# Reading the Interface of a QsdR Minibinder

A serine offers its small hydroxyl group in a site rich in greasy and charged side chains. It belongs to our target, the QsdR TetR regulatory C-terminal domain-containing protein from Actinomycetes. What should a binder place around it?

Target sequence: MPSARRVIDHDTALTAARRRFVATGGLPMDEVCRDLNVSRATLYRVVGSRDLLLGDVLWQLARRTLDMAVHETRGAGASGVELLLGTADRFERAVARFAPVQRLLREEPVDALRVLFTGSGRVHERMVDAWAGLLREARRSGELAELPFGVDESAYALVRVGESMLYGDLLAGVVPDGELAERLRRTILCAG

Starting binder: GKKAEDMTLKDIFKEAEKVRKKLKKLLEKGDSKGMGEVLKELKNSSVYKAFLKIVAKLLGKTEDDLSKKEKDFIFSILVRMVVLN

Computed backbone of the complex, before any changes:
């Protein structure tokens, strides 16, 4: 029987998907369809693909986590380079402790790689854009000197370092190296 | 191409294009074994050696000063740069 809602939109689908992801670390499309009382055809028409929906869920969670990391780092008195370093550190610690994402990485590593690191989920590009925004704001406010590589290149490099801290085991079997990551970030963010 | 010691980052990414295309196709298919084989080839390549030298220089070190752990972490950065273009 059709639900009281005859039509769903992307925001409704995203909310249902996020709830399932937070609960289990997965995105079972059939269960999302049941939660919304829609067919698979209807769900896919609205969201495009499982990869895109999962990417939107991961991005929404990542954006909130990044915003909280910025707020907390600034609240601790950091500005400029130290704001950006502290934000990266807080973001990475939060992701490392977030069980649903850790379960996704462990249980569905190919899906995680595809969604997080290719265009399929559009997560990487949005992370780079977010970091570029943070860099531009820090430069605009006078808190950050001119970057050796420019804003866009610096944001790109910062995200790549962070991905190696969070997801290194996925591709290369690499243990995170926080000391090296901090040195690389300082090189990216300042001359000295 | 150029020798590893003469390569820029632009040269490295240009030389790595075949690896990038292979990895993207394998990732889209979900072929993790094939991806592992291509990554092993990349780790033994002049592209990786050139990237190590560039990163070591940025850190104020030489390639010989880098530990195995540091080299492995730098490799993981290269892999992401290659895969995600």
């Amino acid at each position: 029987m059709p639900s009281a809602r005859r039509v769903i939109d992307h925001d409704t689908a995203l909310t249902a998907a996020r709830r399932r992801f937070v609960a289990t670390g997965g995105l079972p499309m059939d269960e999302v369809c049941r939660d919304l009382n829609v067919s698979r055809a209807t769900l896919y028409r609205v969201v495009g693909s499982r990869d895109l929906l999962l990417g939107d869920v991961l991005w929404q969670l990542a954006r909130r986590t990044l915003d909280m990391a910025v707020h907390e780092t600034r609240g601790a008195g950091a500005s400029g380079v130290e704001l950006l370093l502290g934000t990266a550190d807080r973001f990475e610690r939060a992701v490392a402790r977030f069980a649903p994402v850790q379960r996704l990485l462990r249980e569905e590593p190919v899906d995680a790689l595809r969604v997080l690191f290719t265009g399929s989920g559009r997560v990487h590009e949005r992370m780079v854009d977010a970091w570029a925004g943070l860099l531009r704001e820090a430069r605009r406010s006078g808190e950050l000197a001119e970057l050796p590589f420019g804003v866009d290149e610096s944001a790109y490099a910062l995200v790549r370092v962070g991905e190696s801290m969070l997801y290194g085991d996925l591709l290369a079997g690499v243990v995170p190296d926080g000391e090296l990551a901090e040195r690389l970030r300082r090189t990216i963010l300042c001359a000295g | 191409g150029k020798k590893a010691e003469d390569m820029t980052l632009k040269d490295i990414f240009k030389e790595a294009e075949k690896v990038r295309k292979k990895l993207k196709k394998l990732l889209e298919k979900g072929d993790s074994k094939g991806m592992g084989e291509v990554l092993k080839e990349l780790k033994n390549s002049s592209v990786y050696k050139a990237f190590l030298k560039i990163v070591a220089k940025l850190l104020g070190k030489t390639e010989d000063d880098l530990s195995k752990k540091e080299k492995d972490f730098i490799f993981s950065i290269l892999v992401r740069m290659v895969v995600l273009n």

That serine is S164. Every residue we number above 100 is the target's, and the rest belong to the 85-residue binder. All structures and binding effects here come from computation, not measurement. Each round mutates the best design so far, called the reference.

## Round 1

Problem: Binder L27, in helix 1, rests on target L113 and R114, while K69, in helix 4, lies against D177. Does L27→I/K69→R improve predicted binding?

Solution: No, it makes predicted binding worse, and the starting design remains the reference. No reliable pose emerges. Both mutations conserve chemistry but alter shape, and we cannot separate their effects.

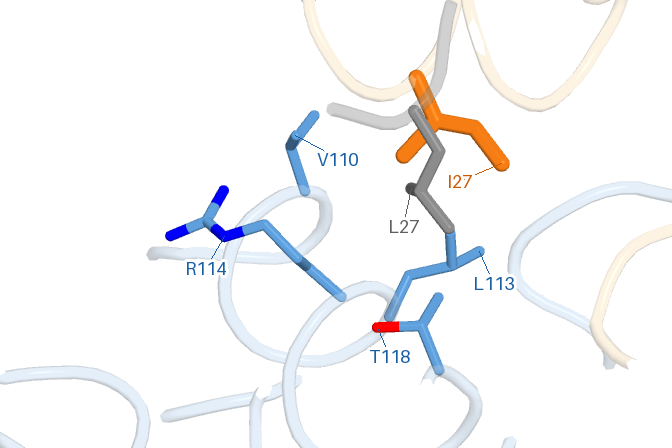
L27→I near target V110, L113, R114 and T118, with the old side chain gray, the new one orange and target residues blue. Each close-up shows one of several predicted models, with close polar atoms joined by dashes; the description keeps to bonds found in a majority of the models.

## Round 2

Problem: S32 grazes target V110, while S76 hydrogen-bonds to S164 and touches V174. Does the S32→M/S76→Y variant bind more tightly than the reference?

Solution: No; computed binding is far weaker, and we discard it. Its placement is uncertain. A bulky tyrosine probably cannot reproduce the close serine-to-serine bond, though methionine may share the blame.

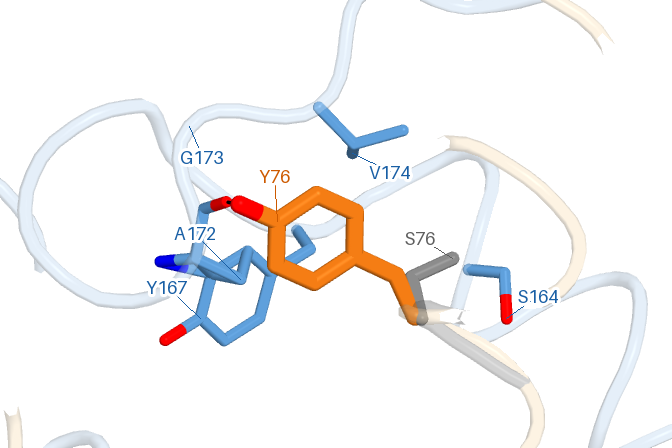
S76→Y beside target S164, Y167, A172 and V174.

## Round 3

Problem: R80 lies along target E163, S164 and Y167, hydrogen-bonding to the Y167 backbone. Loop residue L84 touches F117, T118, H124 and R160. How should R80→K/L84→N be ranked against the reference?

Solution: About level in predicted binding, so the reference stays. K80 contacts F117, R160, E163 and Y167, with a backbone hydrogen bond to R160. N84 loses T118 but hydrogen-bonds to H124, and L27 loses R114. Gains and losses may roughly cancel.

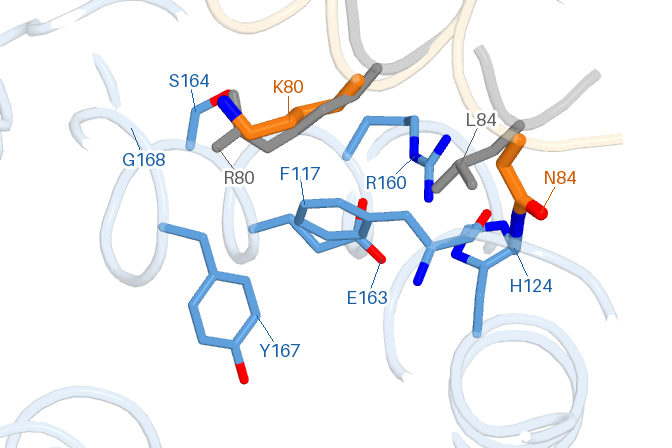
R80→K/L84→N among target F117, H124, R160, E163 and Y167.

## Round 4

Problem: L27 touches target L113 and R114, and L59, in helix 3, meets L180, R183 and L184. Any binding penalty from L27→R/L59→F?

Solution: Yes, a large predicted penalty, and neither is kept. With no trustworthy pose, we can only suspect that arginine repels R114 or that phenylalanine crowds a space suited to leucine.

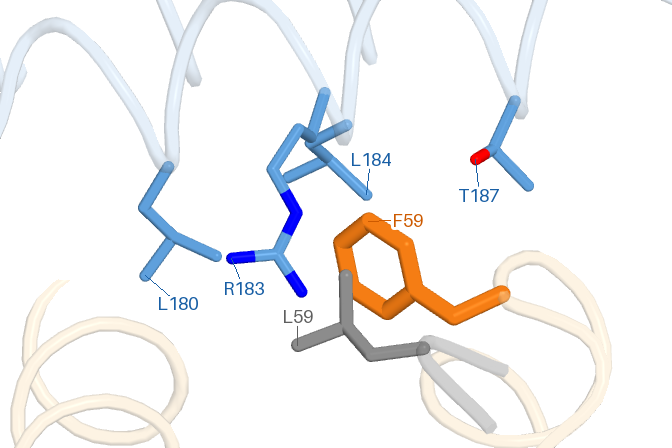
L59→F beside target L180, R183, L184 and T187.

## Round 5

Problem: F73, in helix 4, nestles among target S164, M165, V174, P176, D177, L180 and A181. L27 still meets L113 and R114. Would you expect L27→I/F73→A to damage binding?

Solution: It does; predicted binding suffers badly, and the reference stands. The complex is poorly defined. Alanine would leave the ring's pocket largely empty, a plausible cause, although it is not tested alone.

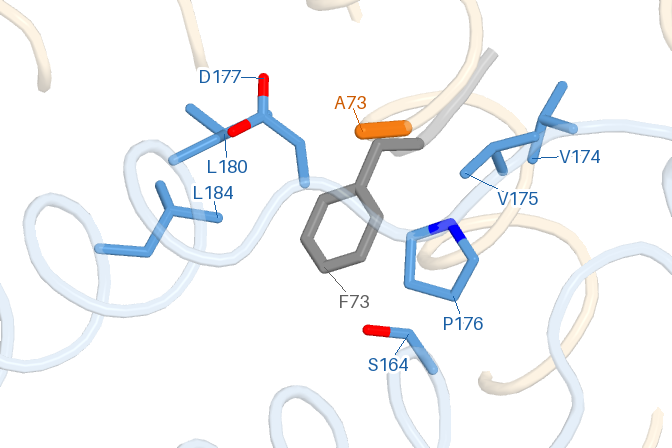
F73→A among target S164, V174, P176, D177 and L180.

## Round 6

Problem: Take the same residues, L27 against target L113 and R114 and F73 in its pocket. Does L27→N/F73→P improve binding?

Solution: No, it makes modelled binding far worse, leaving no dependable pose, and we drop both. Proline removes the ring and may distort helix 4, while asparagine puts a polar group beside greasy L113.

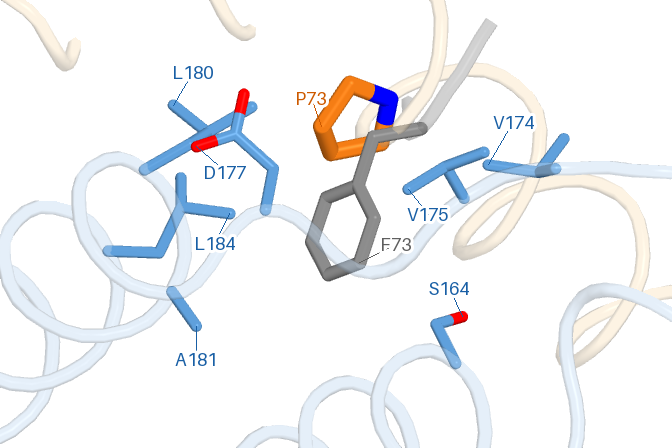
F73→P laid onto the earlier design's pose, near target S164, V174, D177 and L180.

## Round 7

Problem: F73 has target M165, V174, D177 and L180 among its neighbours. Does the F73→D variant bind more tightly than the reference?

Solution: No; predicted binding is much weaker, so phenylalanine stays. The geometry is uncertain, but this loss belongs to one position. Aspartate would likely bury a charge in a mostly nonpolar pocket, near the equally negative D177.

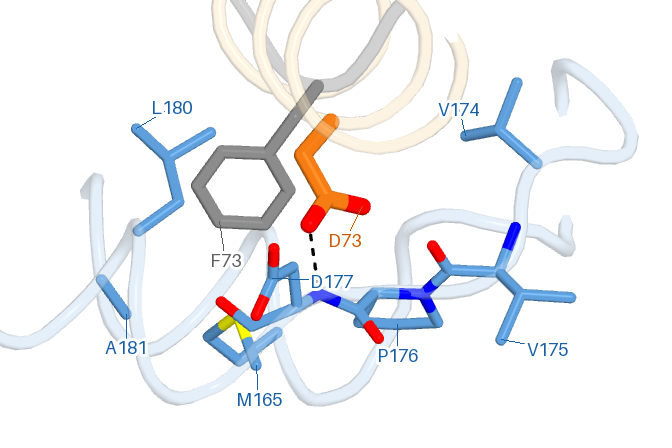
F73→D among target M165, V174, D177, L180 and A181.

## Round 8

Problem: L59 meets target L180, R183 and L184, F73 fills its pocket, and I77 has a backbone hydrogen bond with S164. Where should L59→M/F73→W/I77→F rank?

Solution: Far below the reference in predicted binding, so none carries forward. No convincing arrangement appears. Enlarging side chains one helical turn apart may overfill the site, though the three effects are entangled.

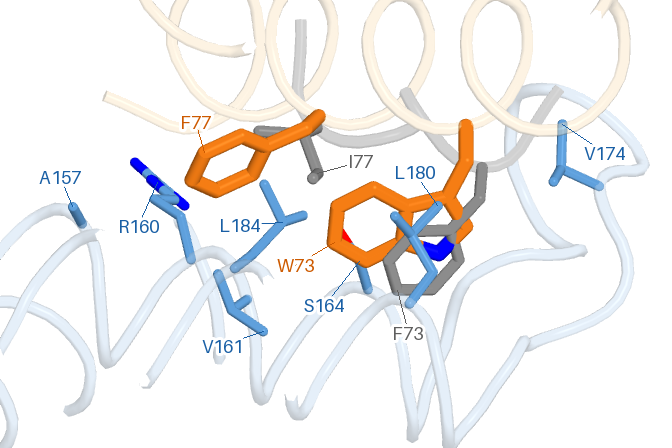
F73→W/I77→F near target R160, V161, S164, V174 and L180.

## Round 9

Problem: V79 touches target L171, and L84 lies against F117, T118, H124 and R160. Any binding penalty from V79→I/L84→D?

Solution: Yes, a predicted penalty, and the reference holds. The pose is unresolved. Since neutral asparagine at 84 is tolerated in round 3's pair, the trouble may be a full charge beside F117, or the added bulk at 79.

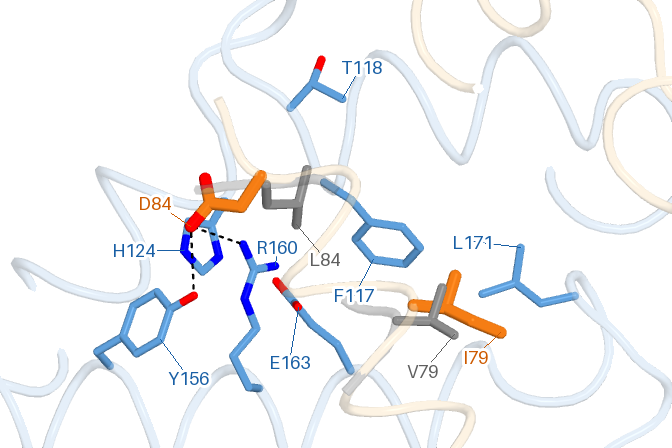
V79→I/L84→D near target F117, T118, H124, R160 and L171.

## Round 10

Problem: L27 contacts target L113 and R114, L58 in helix 3 touches T187, and V83 in helix 4 has no lasting partner. Does L27→I/L58→F/V83→I damage binding?

Solution: It doesn't; predicted binding improves, and this becomes the reference. I27 adds T118, F58 spreads across F149, L184, T187 and I188, and I83 reaches F117 and T118. M35 gains L113, L59 loses L180, and L84 trades packing against R160 for a backbone hydrogen bond.

Broader nonpolar burial probably helps, though no single mutation earns the credit. Notice that L27→I also appears in two losing variants, so its companions matter.

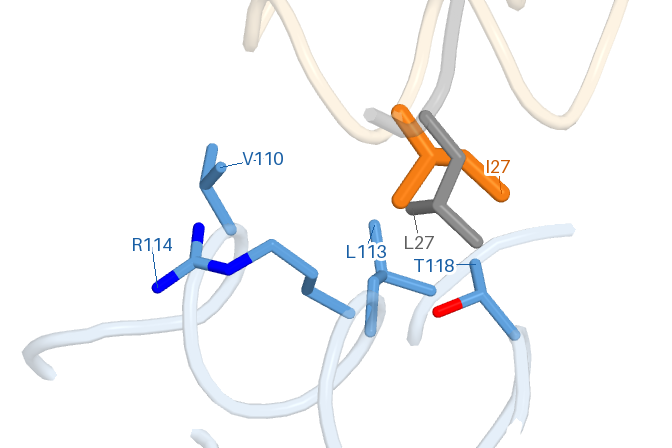
L27→I beside target V110, L113, R114 and T118.

## Round 11

Problem: K24, in helix 1, just brushes target T118, and G36, in helix 2, makes no consistent contact. Does K24→Q/G36→S improve binding?

Solution: Yes, in the prediction, and both join the reference. Neither new residue holds onto the target. Elsewhere, E28 meets R114, F73 settles against P176, and R80 hydrogen-bonds to S164. Replacing glycine might steady the helix, but local contacts do not explain the gain.

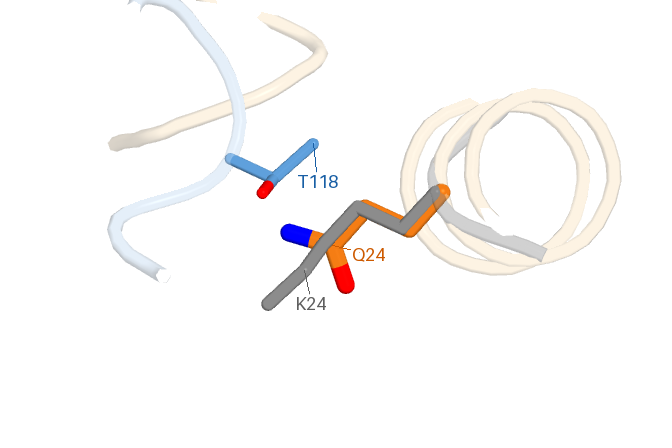
K24→Q near target T118.

## Round 12

Problem: S32, in helix 2, now has no persistent contact with the target. Does the S32→I variant bind more tightly than the reference?

Solution: Yes, it is predicted to bind more tightly, and we keep it. I32 rests against target V110, while E28 loses R114 and V79 loses L171. Pairing two nonpolar side chains apparently outweighs those losses.

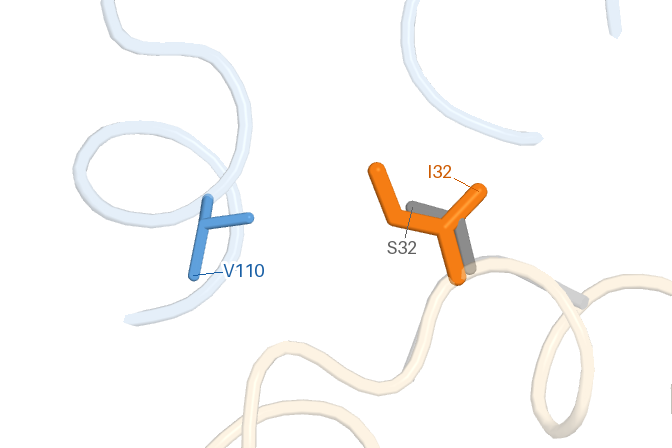
S32→I beside target V110.

## Round 13

Problem: D72, in helix 4, only skims target V174. How should D72→Y be ranked against the reference?

Solution: Far below it in computed binding, so aspartate stays. Tyrosine also only skims V174, and V79 regains L171. These contacts leave so large a loss unexplained.

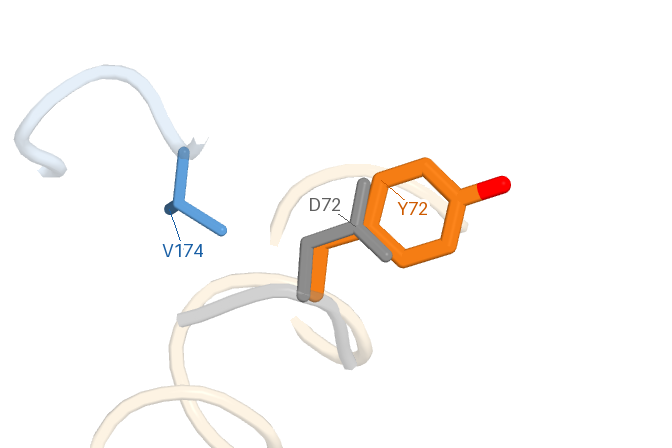
D72→Y beside target V174.

## Round 14

Problem: F58 covers target F149, L184, T187 and I188. R80 touches F117, R160, E163 and Y167, with hydrogen bonds to R160, S164 and Y167. Any binding penalty from F58→Y/R80→H?

Solution: Yes, a heavy predicted penalty, and both are rejected. Y58 loses L184 and I188. H80 touches F117, E163 and L171 and keeps the backbone bond to R160, but loses the bonds to S164 and Y167. The added hydroxyl may suit the greasy patch poorly, and histidine probably lacks arginine's reach.

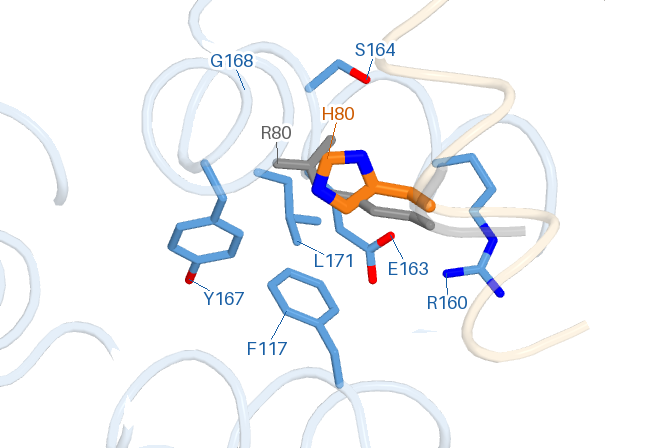
R80→H among target F117, R160, E163, S164, Y167 and L171.

## Round 15

Problem: L59 lies against target R183 and L184, K69 meets D177, and S76 touches V174 while hydrogen-bonding to S164. Does L59→F/K69→L/S76→L harm binding?

Solution: It does; predicted binding suffers severely, and the reference is unchanged. No firm pose is available, but leucine cannot supply serine's hydroxyl. Both L59→F and a larger residue at 76 have accompanied earlier losses, though neither is isolated.

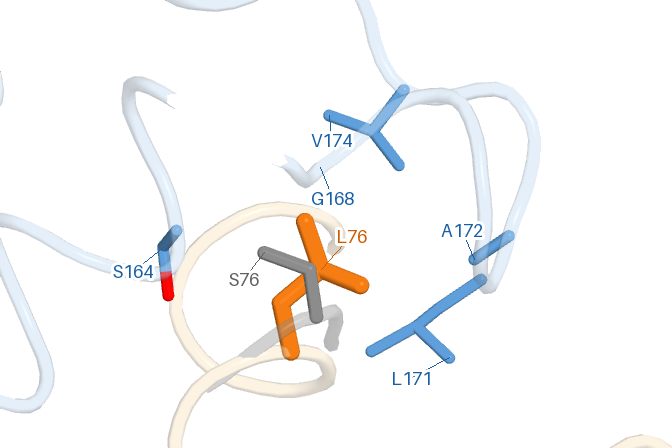
S76→L near target S164, G168, L171, A172 and V174.

## Round 16

Problem: F73 now sits among target V161, S164, M165, V174, P176, D177 and L180. Does F73→Y improve binding?

Solution: No, it makes predicted binding far worse, and we retain phenylalanine. Tyrosine hydrogen-bonds to the V161 backbone but loses V174 and P176. The new bond probably fails to repay the cost of burying a hydroxyl and shifting the ring.

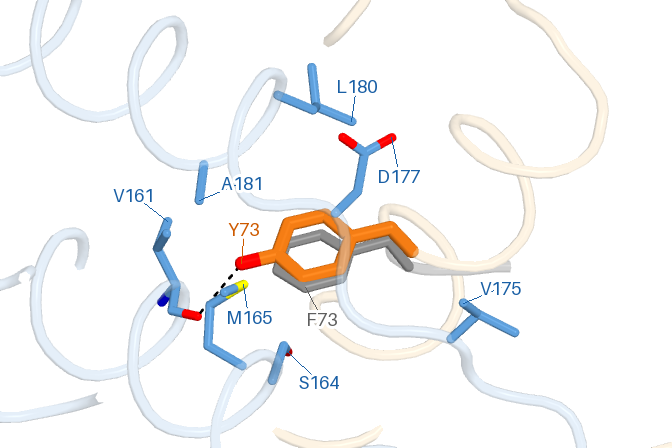
F73→Y among target V161, S164, M165, D177 and L180.

## Round 17

Problem: I27 leans on target L113, R114 and T118. Does the I27→K variant bind more tightly than the reference?

Solution: No; modelled binding is much weaker, so isoleucine stays. The binder cannot be placed reliably. A positive charge beside R114, replacing nonpolar packing, is a likely cause and also fits the arginine in round 4.

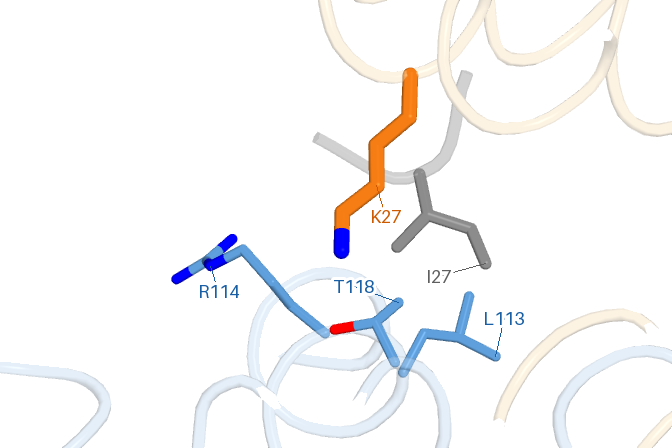
I27→K laid onto the earlier design's pose, beside target L113, R114 and T118.

## Round 18

Problem: E28, in helix 1, grazes target R114, and loop residue K61 sits near the similarly charged R183. How should E28→K/K61→I be ranked?

Solution: Above the reference in predicted binding, and both are kept. K28 and I61 only brush R114 and R183, respectively, while I77 gains packing against V161 and R80 against S164. Relieving repulsion at 61 may help, but K28 brings its own positive charge toward R114, so that explanation remains tentative.

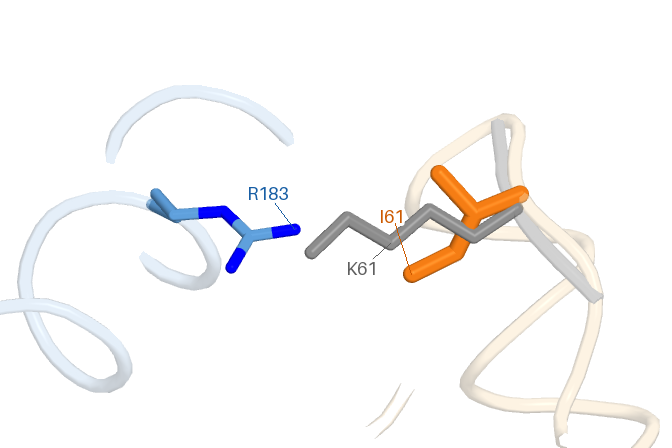
K61→I beside target R183.

## What does this target want?

The overall best design carries K24→Q/L27→I/E28→K/S32→I/G36→S/L58→F/K61→I/V83→I. It is predicted to bind far better than the start, with a confidently modelled interface.

Final binder: GKKAEDMTLKDIFKEAEKVRKKLQKLIKKGDIKGMSEVLKELKNSSVYKAFLKIVAKFLGITEDDLSKKEKDFIFSILVRMVILN

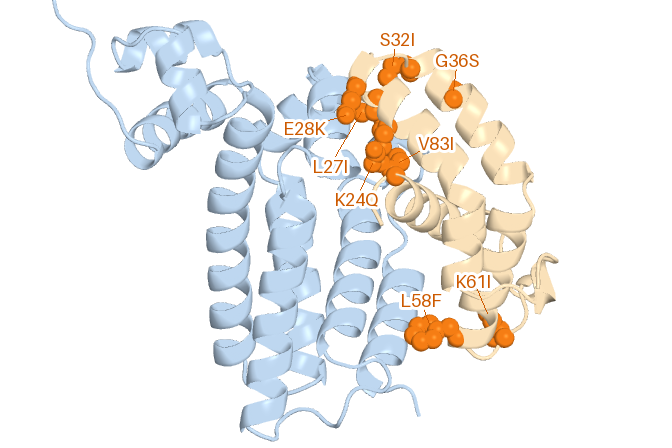
The whole final complex, with the target pale blue, the binder pale orange and side chains that differ from the start as orange spheres.

The predictions favor an interface built on binder helix 4. Position 73 calls for phenylalanine in the pocket lined by target M165, V174 and L180. Small S76 hydrogen-bonds to S164, and long R80 reaches both S164 and, through a salt bridge, E163. Lysine at 80 is tolerated alongside N84.

Around this core, they favor nonpolar side chains: I27 against target L113, I83 against F117, F58 across the patch from F149 to I188, and L59 against L184. Isoleucine at 32 also helps, although its V110 contact is not a steady feature of the final model.

They argue most directly against aspartate or tyrosine at 73, lysine at 27 and tyrosine at 72. Combined mutations suggest, less firmly, avoiding bulk at 76, phenylalanine at 59, histidine at 80 and a positive charge at 61 beside target R183.